Mutating a minibinder against a DUF433 domain-containing protein

The target was a DUF433 domain-containing protein from the Terrabacteria group.

Target sequence: MALTVAPERVPLEPDAHGALRVAGTRIPLDTVIAAFNQGASPEEIALSYPSLELADIYAIIAYYLRHRPTVDAYLEAQDRLAQEARERYGVNETSRQIRERLLARRLAD

Starting binder: SNKKPKTKDEAVDLAEEIYRDGEREVDDYLKNNPGENPEKEVKKIHKKYDKLMKKKERQYDEIEERERQ

In silico complex, binder last:
Amino acid sequence: MALTVAPERVPLEPDAHGALRVAGTRIPLDTVIAAFNQGASPEEIALSYPSLELADIYAIIAYYLRHRPTVDAYLEAQDRLAQEARERYGVNETSRQIRERLLARRLAD
Amino acid sequence: SNKKPKTKDEAVDLAEEIYRDGEREVDDYLKNNPGENPEKEVKKIHKKYDKLMKKKERQYDEIEERERQ
């Protein structure tokens, strides 16, 4: 009996803002690829993100390996958005000032 | 952390931990929500950690006053 091999969809879906997430989850593509590039196995990623199916992780990594320039360009664009958001919204001036005051008082002691 | 420091050094250490936790929480939010306008949610995180930081500064002040007496 012969096995028929059909194409399978990569389990990535855009959210309302165009960011790609693992289908059925809120886990961004960025998270899976960052972990992979840091040396995590698909099994280690599944342990870290229990909402992810192991097969989906393997499918996403396989897709990445076949489409590196396109996925890297997407990830770089998302990185720029995150950097812009950090610069615009991410600085907690109140907490920073409290931290600096406390560090200065420790040094004067 | 909700720990009450016993010394001024401990209050500073706890404040540093709170500050780093706040930075990490903002980083995690932005990484997990690319492309969204994060202003409202980041402000919520900032307010949470501002309250914790202000509490540690007050606790430092209380210890310093106690030690001066």

All structures and effects described here were computed, and none was confirmed by experiment.

Round 1 combined K8→F and E39→W in the binder. K8, in the first helix, had formed a salt bridge with target D109, while E39, in the second, lay against target Y89. The pair was predicted to weaken binding, so the starting design remained the baseline. W39 still met Y89, but F8 only grazed D109, and binder H46 lost its hold on target G90. The missing polar contacts may explain the decline.

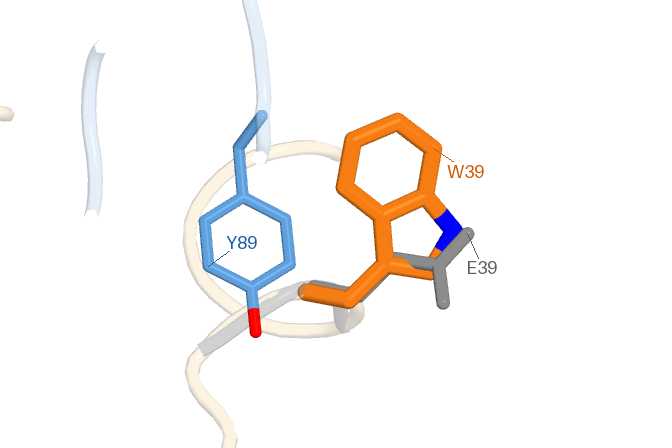
E39→W beside target Y89, with the old binder overlaid on the new pose; close-ups show old side chains in gray, new ones in orange and target residues in blue. Dashes in these pictures mark polar contacts in a single prediction; only those that persist from model to model count as bonds in the text.

Round 2 tried N37→Q in the binder's loop, where the asparagine had brushed target Y89. Predicted affinity held steady, and the mutation was dropped. The longer amide merely skimmed target H17, and binder E36 gained a salt bridge with target R21 to no evident benefit.

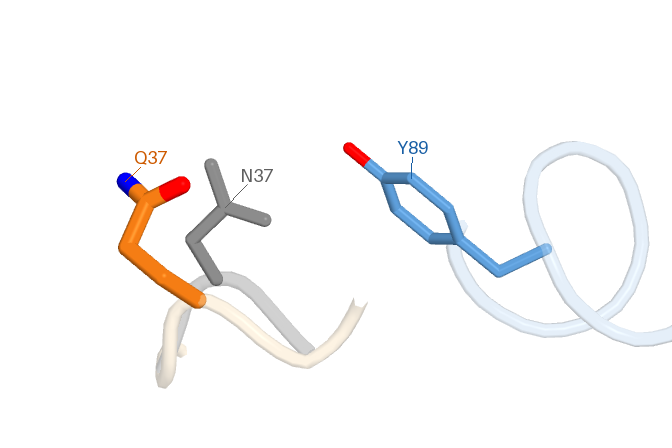
N37→Q with target Y89.

In round 3, K31→R replaced a first-helix lysine that had only slight contact with target P28. Predicted binding was essentially unchanged, as was the baseline. The arginine found no stable partner.

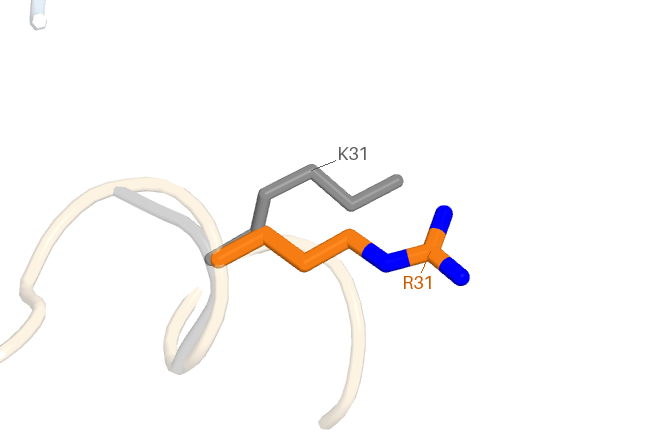
K31→R, with no target residue near enough to draw.

Round 4 paired D13→E with N32→S in the first helix. D13 had formed a salt bridge with target R106, and N32 a backbone hydrogen bond to target R21. Predicted affinity barely moved, and neither was kept. E13 hardly reached R106, suggesting that this bridge was dispensable. S32 preserved the backbone bond, which needs no particular side chain.

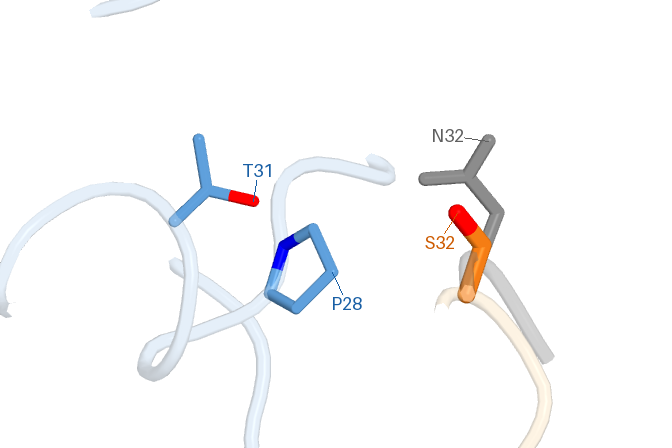
N32→S with target P28 and T31.

Round 5 introduced E36→M and Y60→W. Loop residue E36 had rested on target H17, and second-helix Y60 on target L102 and R105. The pair had little predicted effect and was set aside. Both replacements kept the same partners, while the salt bridge from binder E64 to R105 gave way to one from binder E57.

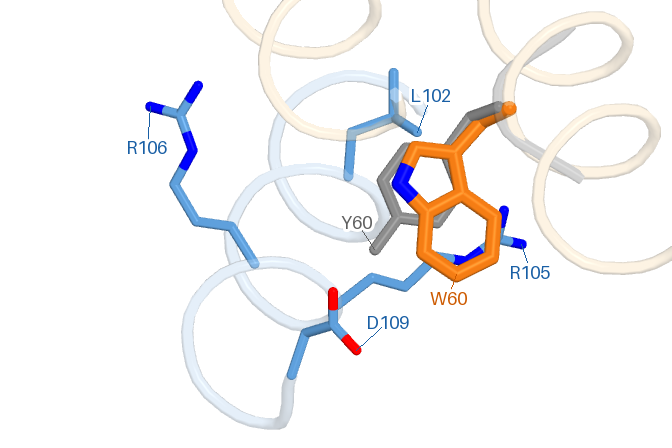
Y60→W with target L102, R105, R106 and D109.

Round 6 brought L30→I and D50→N. In the first helix, L30 had packed against target A85 and R86. In the second, D50 had hydrogen-bonded to target N92 and S95 and leaned on T94. Predicted affinity increased, making this the new baseline. I30 additionally reached target A82, and N50 retained the aspartate's contacts. A snugger hydrophobic fit could have helped, as could burying a neutral amide in place of a charge, but neither mutation was tested alone.

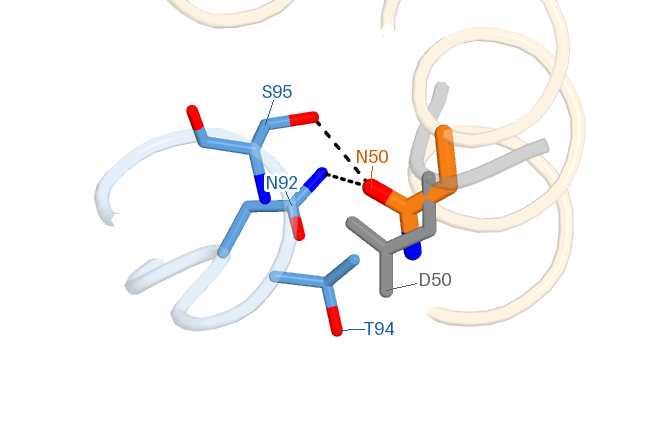
D50→N with target N92, T94 and S95.

In round 7, E16→D shortened a first-helix side chain that had both packed against target R99 and formed a salt bridge with it. Predicted binding stayed level, and E16 was retained. The aspartate lost the packing but kept the bridge, so charge may have mattered more than length.

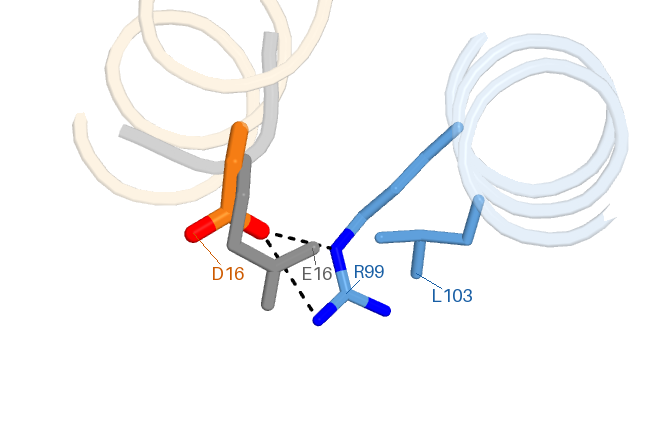
E16→D with target R99 and L103.

Round 8 tested V12→W and Y19→N in the first helix. V12 had touched target L102 and R106, and Y19 had covered target S95, R96 and R99. With predicted affinity about the same, the baseline stood. W12 extended to target R99 and L103, and N19 hydrogen-bonded to S95. However, binder N50 lost its bonds to S95 and binder D13 its bridge to R106, so gains and losses may have cancelled.

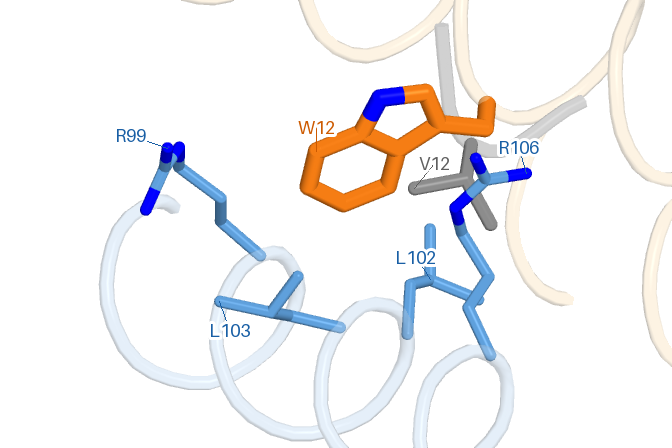
V12→W with target R99, L102, L103 and R106.

Round 9 joined V26→E with K54→R. First-helix V26 had lightly touched target R86 and G90, and second-helix K54 had lain against target I98. The combination was predicted to weaken binding and was discarded. E26 pressed on G90, R54 scarcely met I98, and hydrogen bonds vanished between binder H46 and G90 and between binder N33 and target R26. A carboxylate beside the G90 backbone may have been unfavorable, though R54 could also have contributed.

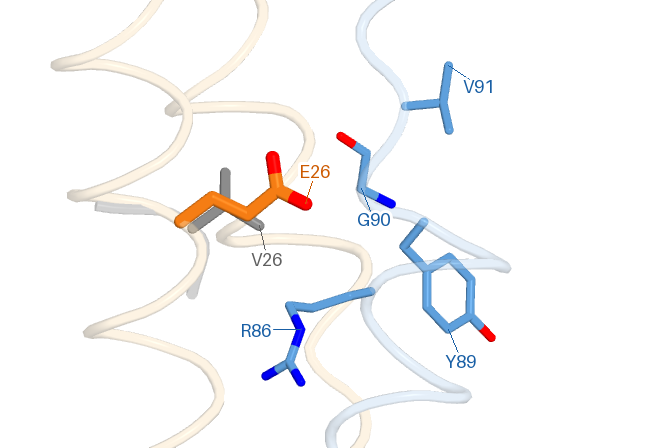
V26→E with target R86, Y89, G90 and V91.

Round 10 made D27→Y in the first helix and N33→K in the loop. D27 had by then only grazed target R86, while N33 hydrogen-bonded to target R26. Predicted affinity decreased, leaving the baseline in place. The binder shifted, with Y27 settling on target L81 and K33 finding no lasting contact. Removing an acid and adding a base probably suited this arginine-rich surface poorly.

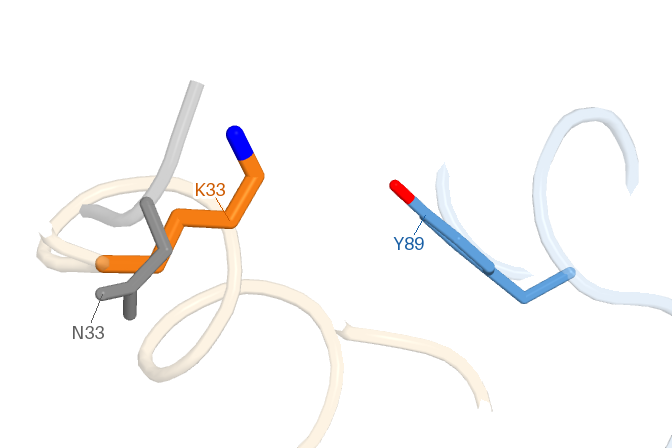
N33→K with target Y89, the old binder overlaid on the new pose.

Round 11 revisited K31→R, now with N32→M, at the end of the first helix. K31 had skimmed target P28, and N32 had sat loosely by target R21, P28 and T31. Together they were predicted to strengthen binding, and both entered the baseline. M32 packed against P28 and made a backbone hydrogen bond to R21. R31 formed a salt bridge with target D79 and touched A82, despite the like charge of target R86 nearby. Since K31→R alone had done little earlier, methionine may have supplied the gain or helped position the arginine.

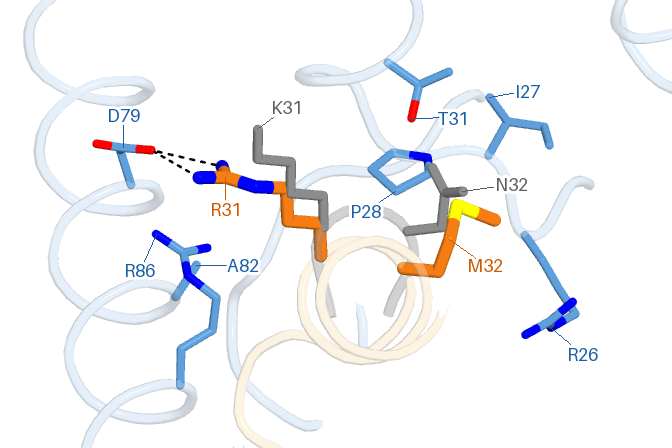
N32→M and K31→R with target R26, I27, P28, T31, D79, A82 and R86.

Round 12 tried D9→E and E57→Q, one in each helix. D9 had formed a salt bridge and a backbone hydrogen bond with target R106, while E57 had packed on target I98 and paired with R101. No clear change in affinity was predicted, and both were dropped. E9 kept its bridge, and Q57 still touched I98 while hydrogen-bonding to R101, so a neutral polar group apparently sufficed there.

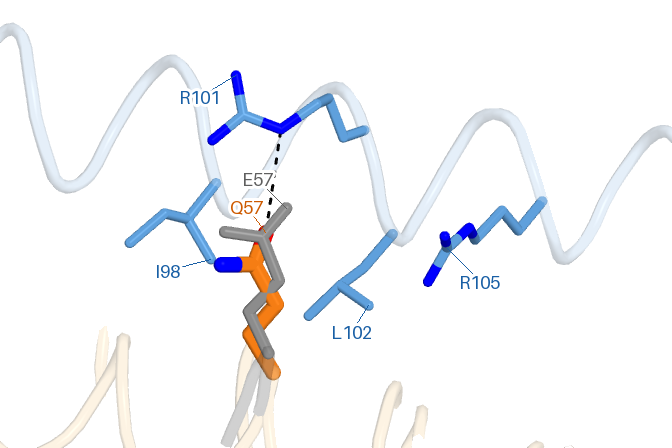
E57→Q with target I98, R101, L102 and R105.

In round 13, E16→F replaced the first-helix acid paired with target R99, and P34→A replaced a loop proline resting on target A19. Predicted affinity fell, so the baseline was retained. F16 packed against R99 and target L103 but could form no salt bridge, and A34 made only glancing contacts. Either the lost charge or the smaller, more flexible loop residue could have been responsible.

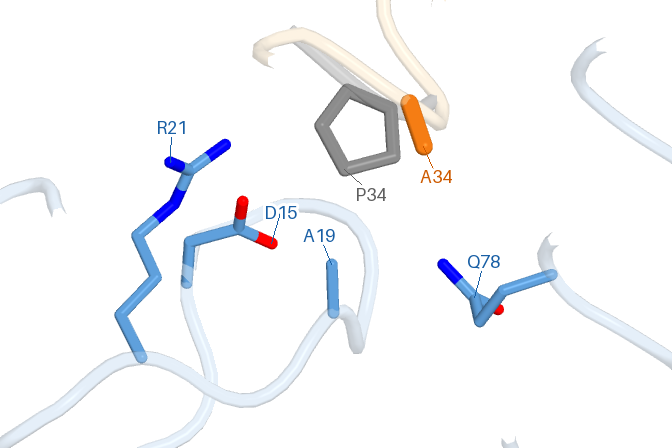
P34→A with target D15, A19, R21 and Q78.

Round 14 tested Y19→D alone, replacing the first-helix ring that lay across target S95, R96 and R99. Predicted binding was comparable, and the tyrosine stayed. D19 formed a salt bridge with R99 and a hydrogen bond to S95, while binder N50 lost its own bonds to that serine. As with N19 earlier, the new residue seemed to compete for a partner already in use.

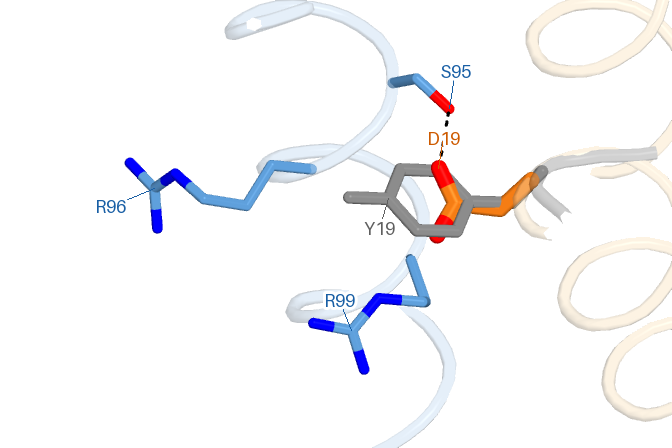
Y19→D with target S95, R96 and R99.

Round 15 combined K8→H and D13→P in the first helix, where the old residues had formed salt bridges with target D109 and R106, respectively. The pair left predicted affinity much as it was and was not adopted. H8 hydrogen-bonded to D109, while P13 hardly touched R106, again suggesting that the D13 bridge was expendable.

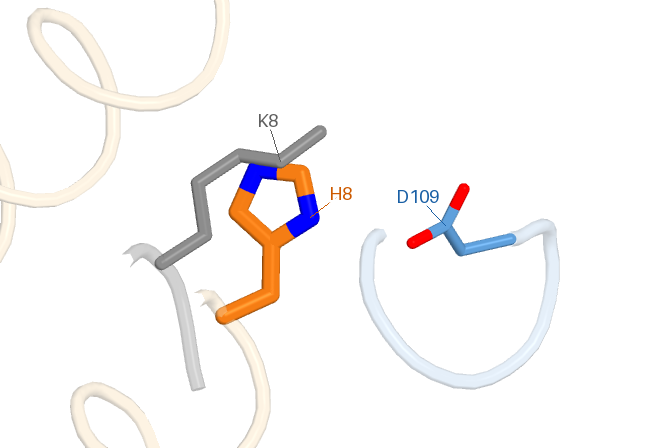
K8→H with target D109.

Round 16 made P34→V, changing the loop residue that sat on target A19. This was predicted to strengthen binding and became the baseline. V34 packed against target Q78 and L81, and neighboring binder G35 gained a backbone hydrogen bond to target H17. Removing the proline ring may have let the loop resettle, with valine reaching surface that alanine had barely touched.

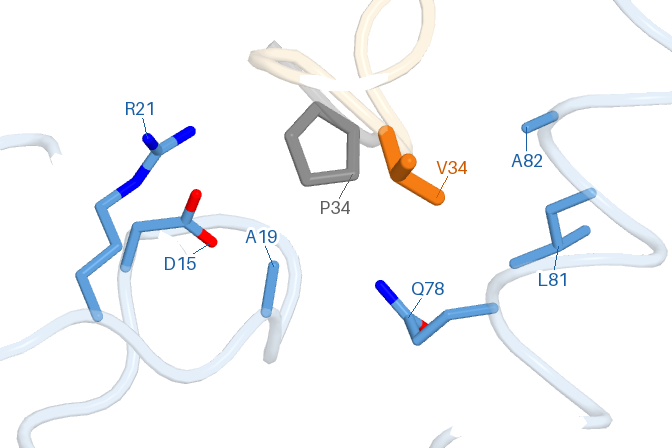
P34→V with target D15, A19, R21, Q78, L81 and A82.

Round 17 paired R31→Y with N33→D. At the end of the first helix, R31 had formed a salt bridge with target D79, while loop residue N33 had hydrogen-bonded to target R26. Predicted affinity decreased sharply, and neither was kept. Y31 hydrogen-bonded to D79 and D33 formed a salt bridge with R26, but binder V34 came away from target Q78 and L81, and binder E36 from target H17. The new contacts apparently could not compensate for the lost D79 bridge and loop packing.

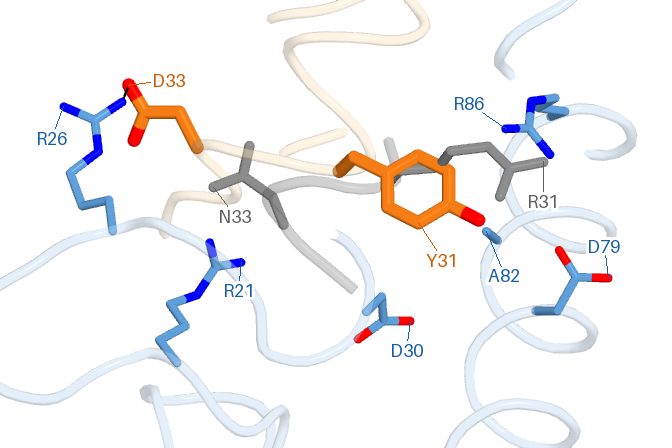
R31→Y and N33→D with target R21, R26, D30, D79, A82 and R86.

The best design came from round 16 and carried L30→I, R31 in place of lysine, N32→M, P34→V and D50→N. It was predicted to bind far more strongly than the starting design, with a confidently modelled interface.

Final binder: SNKKPKTKDEAVDLAEEIYRDGEREVDDYIRMNVGENPEKEVKKIHKKYNKLMKKKERQYDEIEERERQ

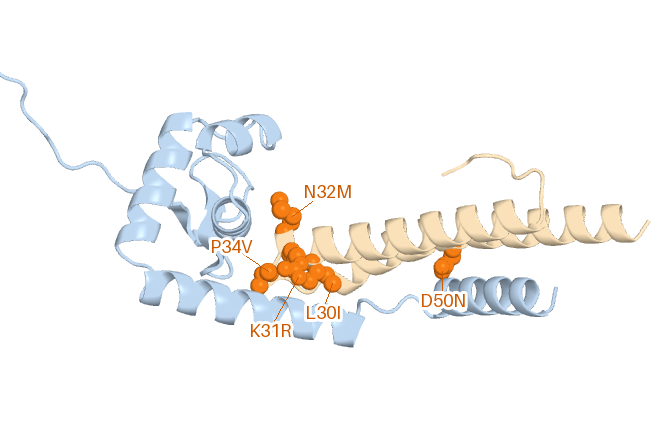
The final complex, with the target in pale blue, the binder in pale orange and side chains that differ from the start as orange spheres.

For this target, the predictions favor hydrophobic side chains around the end of the binder's first helix and its loop: I30 against target A82, A85 and R86, M32 against target P28, and V34 against target Q78 and L81. They also favor binder R31 facing target D79, and neutral amides at binder position 33, for target R26, and position 50, for target N92 and S95. Only V34 showed its benefit in isolation.

Elsewhere, the modelled interface rested on binder V12, M53 and Y60 along target I98 and L102, binder H46 at target G90, and binder acids, including E16 and D61, facing the target's arginines. Enlarging positions 12 and 60 or adding polar contacts at 19 brought no predicted gain. The predictions argue for caution with aromatics at binder positions 8, 16, 27, 31 and 39 and charges at 26 and 33, although each was tried only alongside another mutation.